Engineer: The target is a CheW-like domain-containing protein from Chloroflexota: MMSIMMKMKSEQLAILTVRVGEQLWGFLIEDVVEVAAMVALSSPPGKPPHLLGFANRHGDVMPVLDLRVMLGLGASTVDINTLFVVVRWQGKLTGLVVDDVLQVDYFPSDALSETRNAGQYIRGIIRYNEHLIQVLAVEPLVYEV

The starting antibody Fv, numbered sequentially along each chain, is: VH: QVQLVQSGAEVKKPGSSVKVSCKASGGSISRLAISWVRQAPGQGLEWMGWILLVEDKINYAQKFQGRVIITADESSNTAYMELNSLKSEDTAVYYCAKLPPGVVGRNLKLYADAFEIWGQGTMVTVSS VL: DIVLTQTPLSLPVSLGDQASISCRSSQSLLTSNGITFLHWYLQKPGQSPKLLIYKVSNRASGVPDRFSGSGSGTDFTLKISRVEAEDLGVYFCSQSTESNIITFGAGTKLELK

A model of the two together, with the target as the first chain:
């Protein structure tokens, strides 16, 4: 029973699907801490274009990055309705602004085709039924501060 | 494209039970959050509960707790809603609907978004 | 439970009119993360409900831009800039602020004068 239940759980991927530009992107749900609407940011002078500023979320200070800029797209238009995804890597928190947060989608674990260094931030691609989702690797995103 | 097709209309006596089926196509029932919503004649919509097999999660509306049983069977790709101890007030159209799992707050609550895809509805009439 | 009160319950219109439907919540729908899970559905006669607007102001796929949603906290509005015959039916607001508690407004019937 325990072995079968662990096998069934490990055979599923839960992906937070987001839109950045005209493309669908995904985060492994295990990398996601929360989704939030924009808050006031502290912006140091001279910051790089992809750094929007710093937020205090429940006592945790974290950088908030513009994922459009990091993916080579034009800068986000940021307002009170802008959403960001908080990710974690080895205890470090980072907020990532996206164009829209869609939903959590579930896939068989073998639906993810991992790519070897295909892109700086890409872990792999899911092609499953009508879904085409580029899955982000959070480690390189977290270290872009 | 996901589609949801429900079982046919039923006439029941008070005190009995009804079990409505909702067959999915275009996706595996185990990976869909399936919700049940009813509508009494000439009245509004009333949420009953949802199931998501892949997360082993079921939630019931407080009003129906203890009377409703929501299940799903992966082999038949079908979700079920069973309502027990029927009363005349339970006369309604019963819908299944796909609830896209959403993300809410720090704790990543999975079911907080809108009903995107609906079944055609099943009329259940409770009369003596 | 969070109660949603819609006004008006019946809204007679002529084709081409602007229509406005209010949904008021018994308590704030603003989550601690600043997201508001307030949605709108249209149910045409003899049909299942269909999603129009999600999270206050986002149009669902295939919904014309004559539909818009706005509001915050406890007060929300659905507007139709120019009513067409296909828009007639019953409009419901819904909230899903707590994932295990989903409620609907009583509905607003949009009908011809």
């Amino acid at each position: 029973m325990m072995s079968i239940m662990m096998k069934m759980k490990s055979e599923q991927l839960a992906i937070l699907t987001v839109r950045v530009g005209e493309q669908l992107w995904g985060f492994l749900i295990e990398d996601v801490v929360e989704v939030a609407a924009m808050v006031a940011l502290s912006s140091p002078p001279g910051k790089p274009p992809h750094l929007l500023g710093f937020a205090n979320r429940h006592g945790d200070v974290m950088p908030v990055l513009d994922l459009r800029v990091m993916l080579g797209l034009g800068a986000s238009t940021v307002d009170i309705n802008t959403l960001f995804v908080v990710v974690r890597w080895q205890g470090k928190l980072t907020g990532l602004v996206v164009d829209d947060v869609l939903q959590v989608d579930y896939f068989p674990s073998d639906a993810l085709s991992e790519t070897r260094n295909a892109g700086q931030y890409i872990r792999g691609i899911i092609r499953y039924n009508e879904h085409l989702i580029q899955v982000l690797a959070v480690e390189p995103l977290v270290y872009e501060v | 494209q996901v589609q949801l097709v429900q079982s046919g209309a039923e006439v029941k006596k008070p005190g009995s039970s009804v079990k409505v089926s909702c067959k999915a196509s275009g996706g595996s029932i185990s990976r869909l959050a399936i919700s049940w919503v009813r509508q009494a004649p000439g009245q509004g919509l009333e949420w009953m509960g949802w199931i998501l097999l892949v997360e082993d999660k079921i939630n019931y509306a407080q009003k129906f707790q203890g009377r409703v049983i929501i299940t799903a069977d992966e082999s038949s790709n079908t979700a079920y809603m069973e309502l027990n101890s029927l009363k005349s007030e339970d006369t309604a159209v019963y819908y299944c609907a796909k609830l896209p799992p959403g993300v809410v707050g720090r704790n990543l609550k999975l079911y907080a978004d809108a009903f995107e895809i609906w079944g055609q509805g099943t009329m259940v009439t409770v009369s003596s | 439970d969070i109660v949603l009160t819609q006004t008006p319950l019946s809204l007679p219109v002529s084709l081409g009119d602007q229509a406005s439907i209010s949904c008021r919540s018994s308590q704030s729908l603003l989550t601690s993360n600043g997201i508001t899970f307030l949605h709108w559905y249209l149910q045409k006669p003899g049909q299942s409900p269909k999603l129009l607007i999600y999270k206050v102001s986002n149009r669902a796929s295939g919904v014309p831009d004559r539909f818009s949603g706005s509001g915050s906290g406890t007060d929300f509005t659905l507007k139709i800039s120019r009513v067409e015959a296909e828009d007639l039916g019953v409009y419901f607001c819904s909230q899903s602020t707590e994932s295990n508690i989903i409620t609907f407004g009583a509905g607003t019937k949009l009908e011809l004068k």

Analyst: Every structure and binding outcome here is computed, not measured.

Engineer: VH V103 grazes target V35 and V104, VH L108 rests on target I29, and VL I35 lies against target V35, A36 and L83. Would binding be better or worse after VH V103Y, VH L108F and VL I35Y?

Analyst: Far worse, by prediction, with no reliable bound pose. Three aromatic rings may crowd the interface, but no single substitution can be blamed.

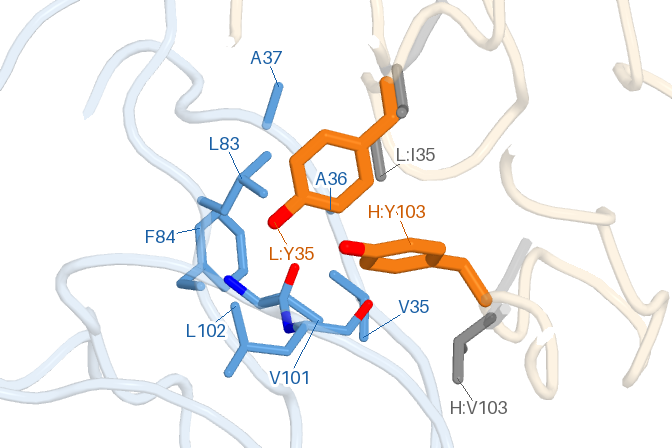
VL I35Y and VH V103Y are laid onto the earlier pose near target V35, A36 and L83, with old side chains gray, new ones orange and target residues blue. In every panel, a dashed line is a polar contact in that particular model; some don't hold up in repeat predictions, and the text doesn't count them.

Engineer: In CDR-H3, VH P101 makes a backbone hydrogen bond with target V104, VH Y111 has no steady contact, and VH D113 brushes target L102. Would dropping the VH P101I, Y111L, D113S mutant mean missing a better binder?

Analyst: Yes, keep it; it is predicted to bind better and becomes the reference. VH I101 retains the backbone bond, while VH L111 and S113 make no lasting contact. The contacts don't explain the gain.

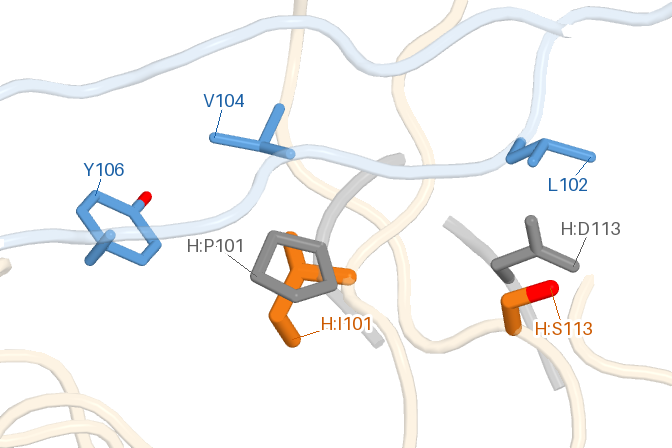
VH P101I and D113S are shown with target L102, V104 and Y106.

Engineer: VH L53 sits clear of the target, VH V103 packs against target V35, and VH N107 skims target V33. Tell me whether VH L53A, V103A and N107R together affect binding.

Analyst: They seem to: predicted binding weakens sharply, and the pose becomes uncertain. Reduced hydrophobic packing or the bulky new charge could be responsible.

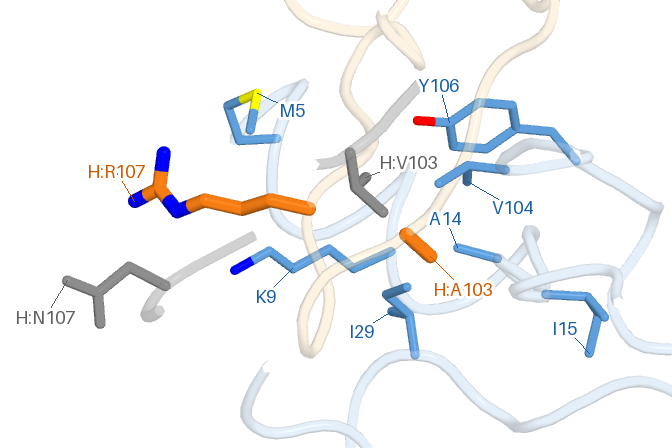
VH V103A and N107R are laid onto the earlier pose, with target residues including I29, V104 and Y106.

Engineer: VH R31, in CDR-H1, hydrogen-bonds to target Q12 and Y128 and lies along target Y106, F107 and P108. How would VH R31H fare?

Analyst: Likely worse than the reference. Histidine keeps target Q12, Y106 and F107, adding a bond to the Y106 backbone, but loses Y128 and P108. It probably lacks arginine's reach. VH R106 also ends up near the like-charged target R88.

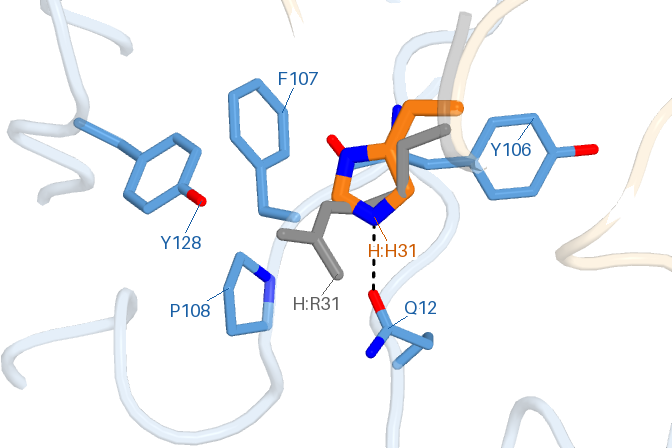
VH R31H is shown with target Q12, Y106, F107, P108 and Y128.

Engineer: VH L108 covers target I29, V32, V33 and E34. Is VH L108T a gain, a loss or neutral?

Analyst: Neutral, as modelled, so leucine stays. Threonine holds none of those contacts, which suggests this packing contributes little.

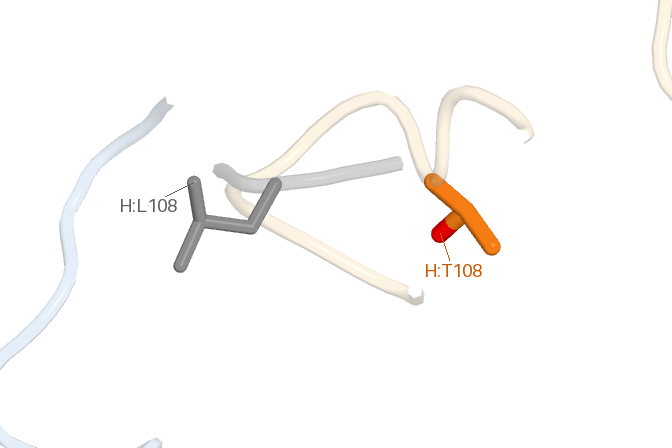
VH L108T is shown with the old binder laid onto the new pose and no target residue close enough to draw.

Engineer: VH R31 has its contacts around target Q12 and Y106, while VH V104 just reaches target V35 and VL G34 just reaches target A37. Where does the VH R31S, VH V104A, VL G34R mutant land?

Analyst: Below the reference, in the prediction. Serine only grazes target Q12 and Y106, alanine still brushes target V35, and VL R34 bonds to the target M38 backbone. Losing VH R31 is the likeliest cause given the histidine result, though this mutant doesn't isolate it.

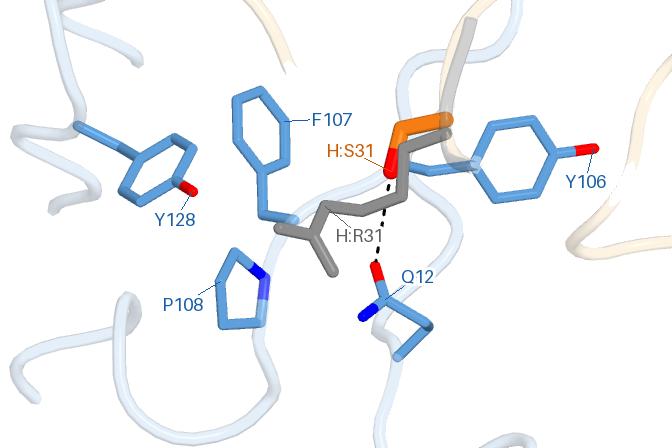
VH R31S is shown with target Q12, Y106, F107, P108 and Y128.

Engineer: VH P100, in CDR-H3, leans on target Q103. Better or worse after VH P100Q?

Analyst: Predicted better, and it is the new reference. Glutamine still leans on target Q103, and VH I101 now packs against target V104, although VL N33 loses its packing on target A36. Removing proline's constraint may let the loop settle against the target strand.

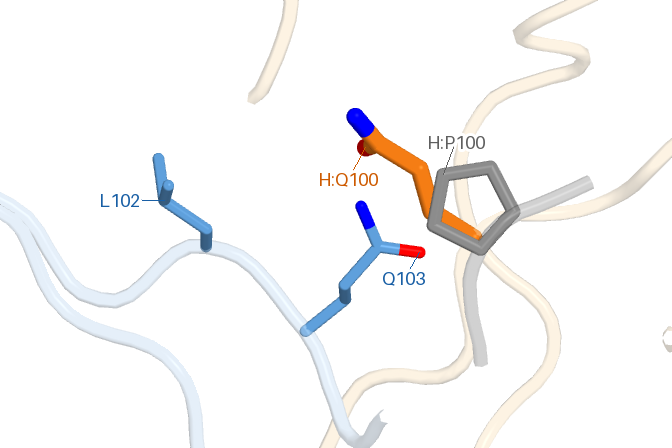
VH P100Q is shown with target L102 and Q103.

Engineer: VH L53, in CDR-H2, has no steady target contact. If I skip VH L53P, do I miss a better binder?

Analyst: No, it is expected to bind about the same, so it isn't kept. Proline stays off the target too, and a new contact between VH I101 and target Y106 brings no evident benefit.

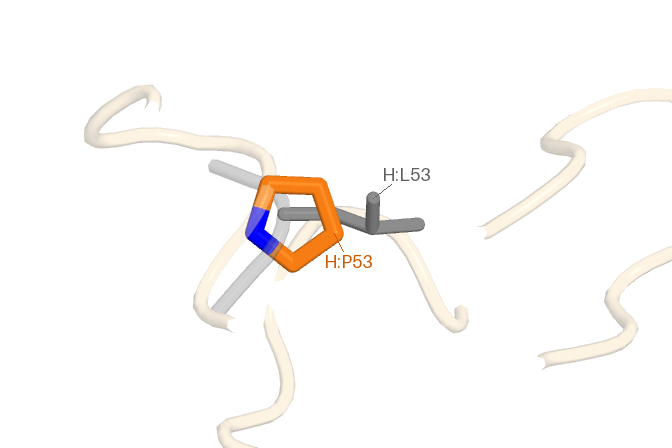
VH L53P is shown with no target residue close enough to draw.

Engineer: VH L32 and A33, in CDR-H1, don't engage the target, and VH E116 only skims target Q103. Do VH L32Q, A33P and E116D together affect binding?

Analyst: They seem to: computed binding weakens. None of the new residues makes a steady contact. Glutamine or proline might disturb the loop carrying VH R31, but the contacts don't settle it.

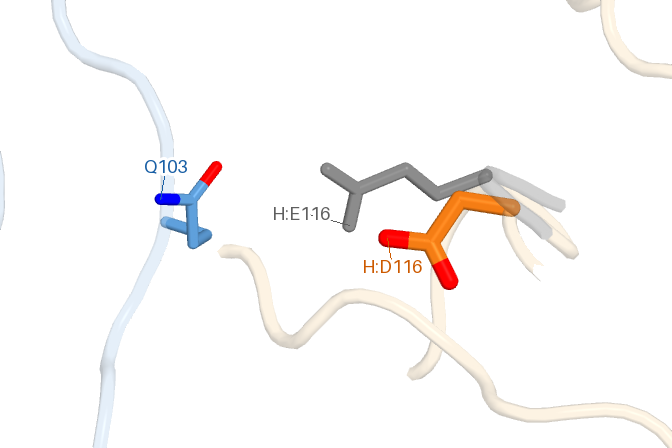
VH E116D is shown with target Q103.

Engineer: VL T97, in CDR-L3, makes no lasting target contact. How would VL T97S fare?

Analyst: Likely on par with the reference, which stays. Serine makes none either, so the missing methyl group presumably matters little.

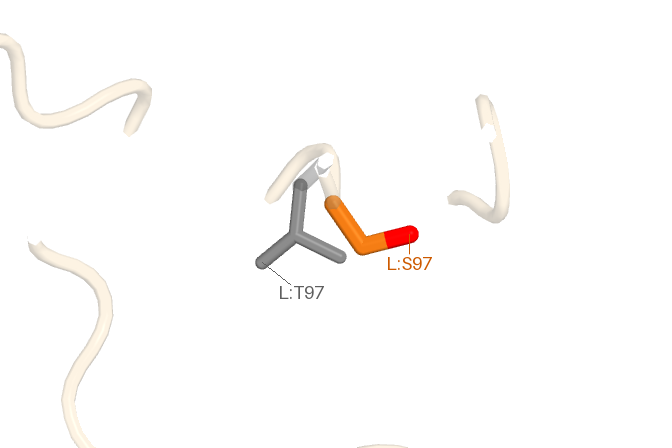
VL T97S is shown with no target residue close enough to draw.

Engineer: VH I101 both backbone-bonds with target V104 and packs against it. Label the reversion VH I101P as gain, loss or neutral.

Analyst: A predicted loss. The backbone bond survives, but the packing goes. That isolates a benefit of isoleucine in this background, probably its branched hydrophobic side chain meeting the valine.

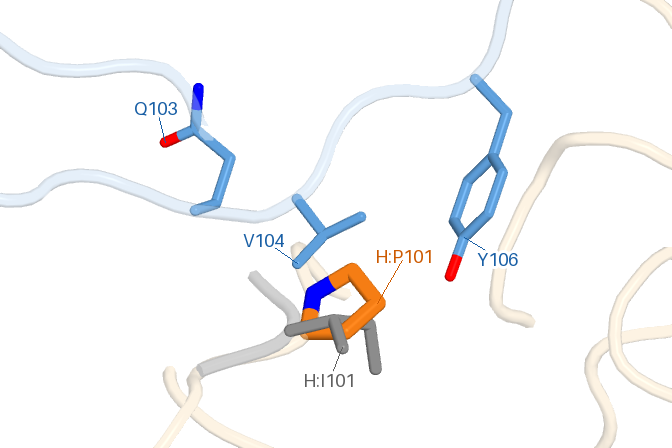
VH I101P is shown with target Q103, V104 and Y106.

Engineer: VH R106, in CDR-H3, rests against target H58. Where does VH R106D land?

Analyst: On par, as computed, and arginine stays. Aspartate rests against target E34 instead, and the VH Q1 backbone loses a hydrogen bond to target E130. Tolerating a charge reversal suggests that charge here isn't decisive.

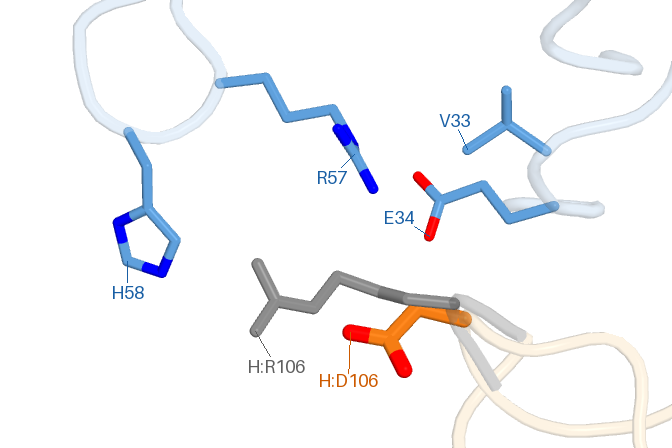
VH R106D is shown with target V33, E34, R57 and H58.

Engineer: VH E55 hydrogen-bonds to and packs against target Y106, VH L110 grazes target V104 and Y106, and VL I35 contacts target V35 and L83. Better or worse after VH E55A, VH L110D and VL I35V?

Analyst: Much worse, apparently; the prediction finds no trustworthy pose. Removing a hydrogen bond, placing a charge near hydrophobic residues and trimming a packing side chain could each contribute.

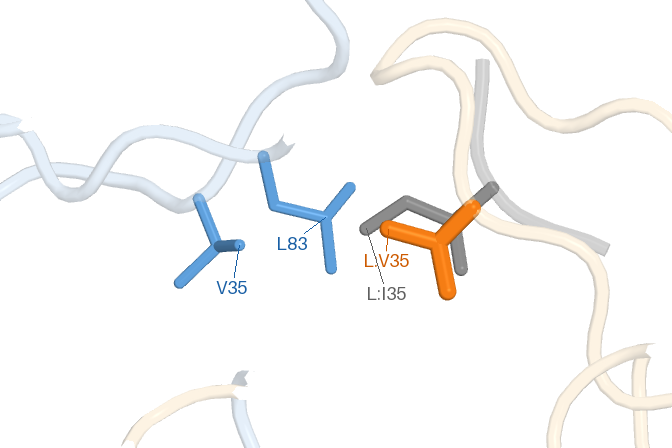
VL I35V is laid onto the earlier pose beside target V35 and L83.

Engineer: VH A33 has no steady hold on the target, so I'm tempted to drop VH A33L. Would I miss a better binder?

Analyst: Yes, keep it; predicted binding improves, making it the reference. Leucine has no steady target contact either, but VH I101 gains packing against target Y106. That contact also appeared with VH L53P without a gain, so it isn't a sufficient explanation. Leucine may support the neighboring loops from within.

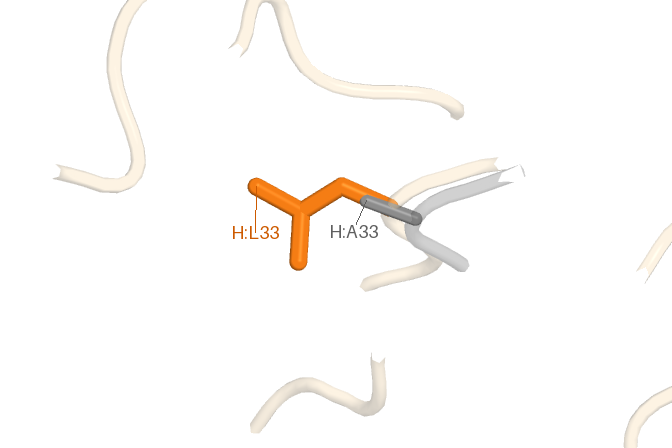
VH A33L is shown with no target residue close enough to draw.

Engineer: VL Y54, a framework residue, hydrogen-bonds to target D100. Does VL Y54H affect binding?

Analyst: It doesn't appear to in the prediction, so tyrosine stays. Histidine makes the same bond, suggesting that either donor serves.

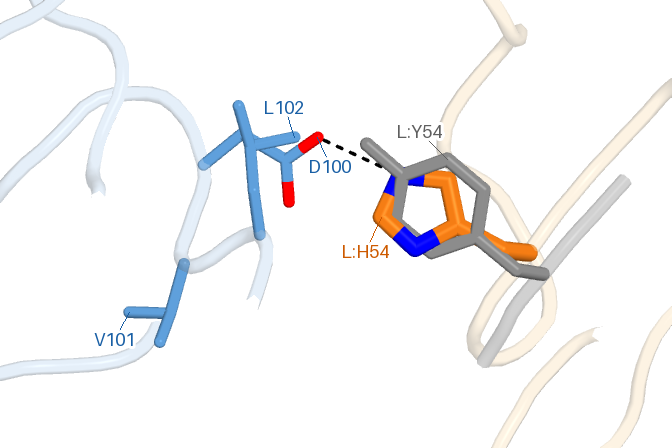
VL Y54H is shown with target D100, V101 and L102.

Engineer: Which design is best overall?

Analyst: The one carrying VH A33L, P100Q, P101I, Y111L and D113S, predicted to bind far better than the start, with a confidently modelled interface: VH: QVQLVQSGAEVKKPGSSVKVSCKASGGSISRLLISWVRQAPGQGLEWMGWILLVEDKINYAQKFQGRVIITADESSNTAYMELNSLKSEDTAVYYCAKLQIGVVGRNLKLLASAFEIWGQGTMVTVSS VL: DIVLTQTPLSLPVSLGDQASISCRSSQSLLTSNGITFLHWYLQKPGQSPKLLIYKVSNRASGVPDRFSGSGSGTDFTLKISRVEAEDLGVYFCSQSTESNIITFGAGTKLELK

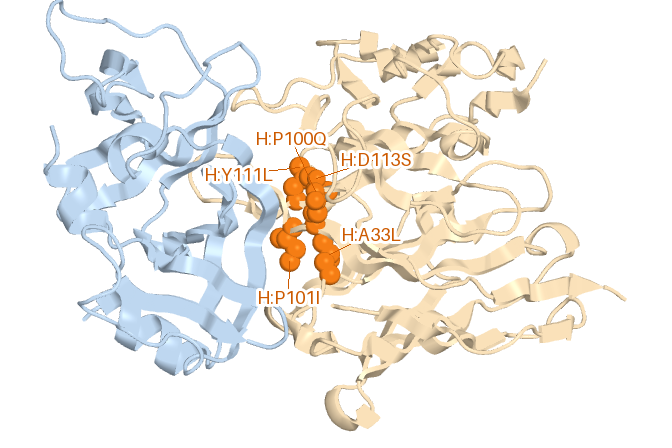
The final complex is shown with the target pale blue, the binder pale orange and side chains that differ from the start as orange spheres.

Engineer: What does this target want from a binder?

Analyst: The predictions favor close packing along its strand from D100 to P108. That means isoleucine at VH 101, backbone-bonded to target V104, glutamine rather than proline at VH 100, and a long arginine at VH 31 spanning target Q12, Y106 and Y128. They also favor leucine over alanine at VH 33, and accept tyrosine or histidine at VL 54 opposite target D100.

In the final model, VH L52, V54 and E55 surround target Y106, VH V103 and VL I35 cover target V35, VL N33 bonds to the backbone of target V35 and A37, and VL K55 forms a salt bridge with target D100. None of these is tested alone.

VH 53, 106 and 108 and VL 97 each tolerate the single substitution tried. The predictions argue against shortening VH R31 or restoring proline at VH 101, and for caution at VH V103 and VL I35, since every combination that alters either loses a reliable pose.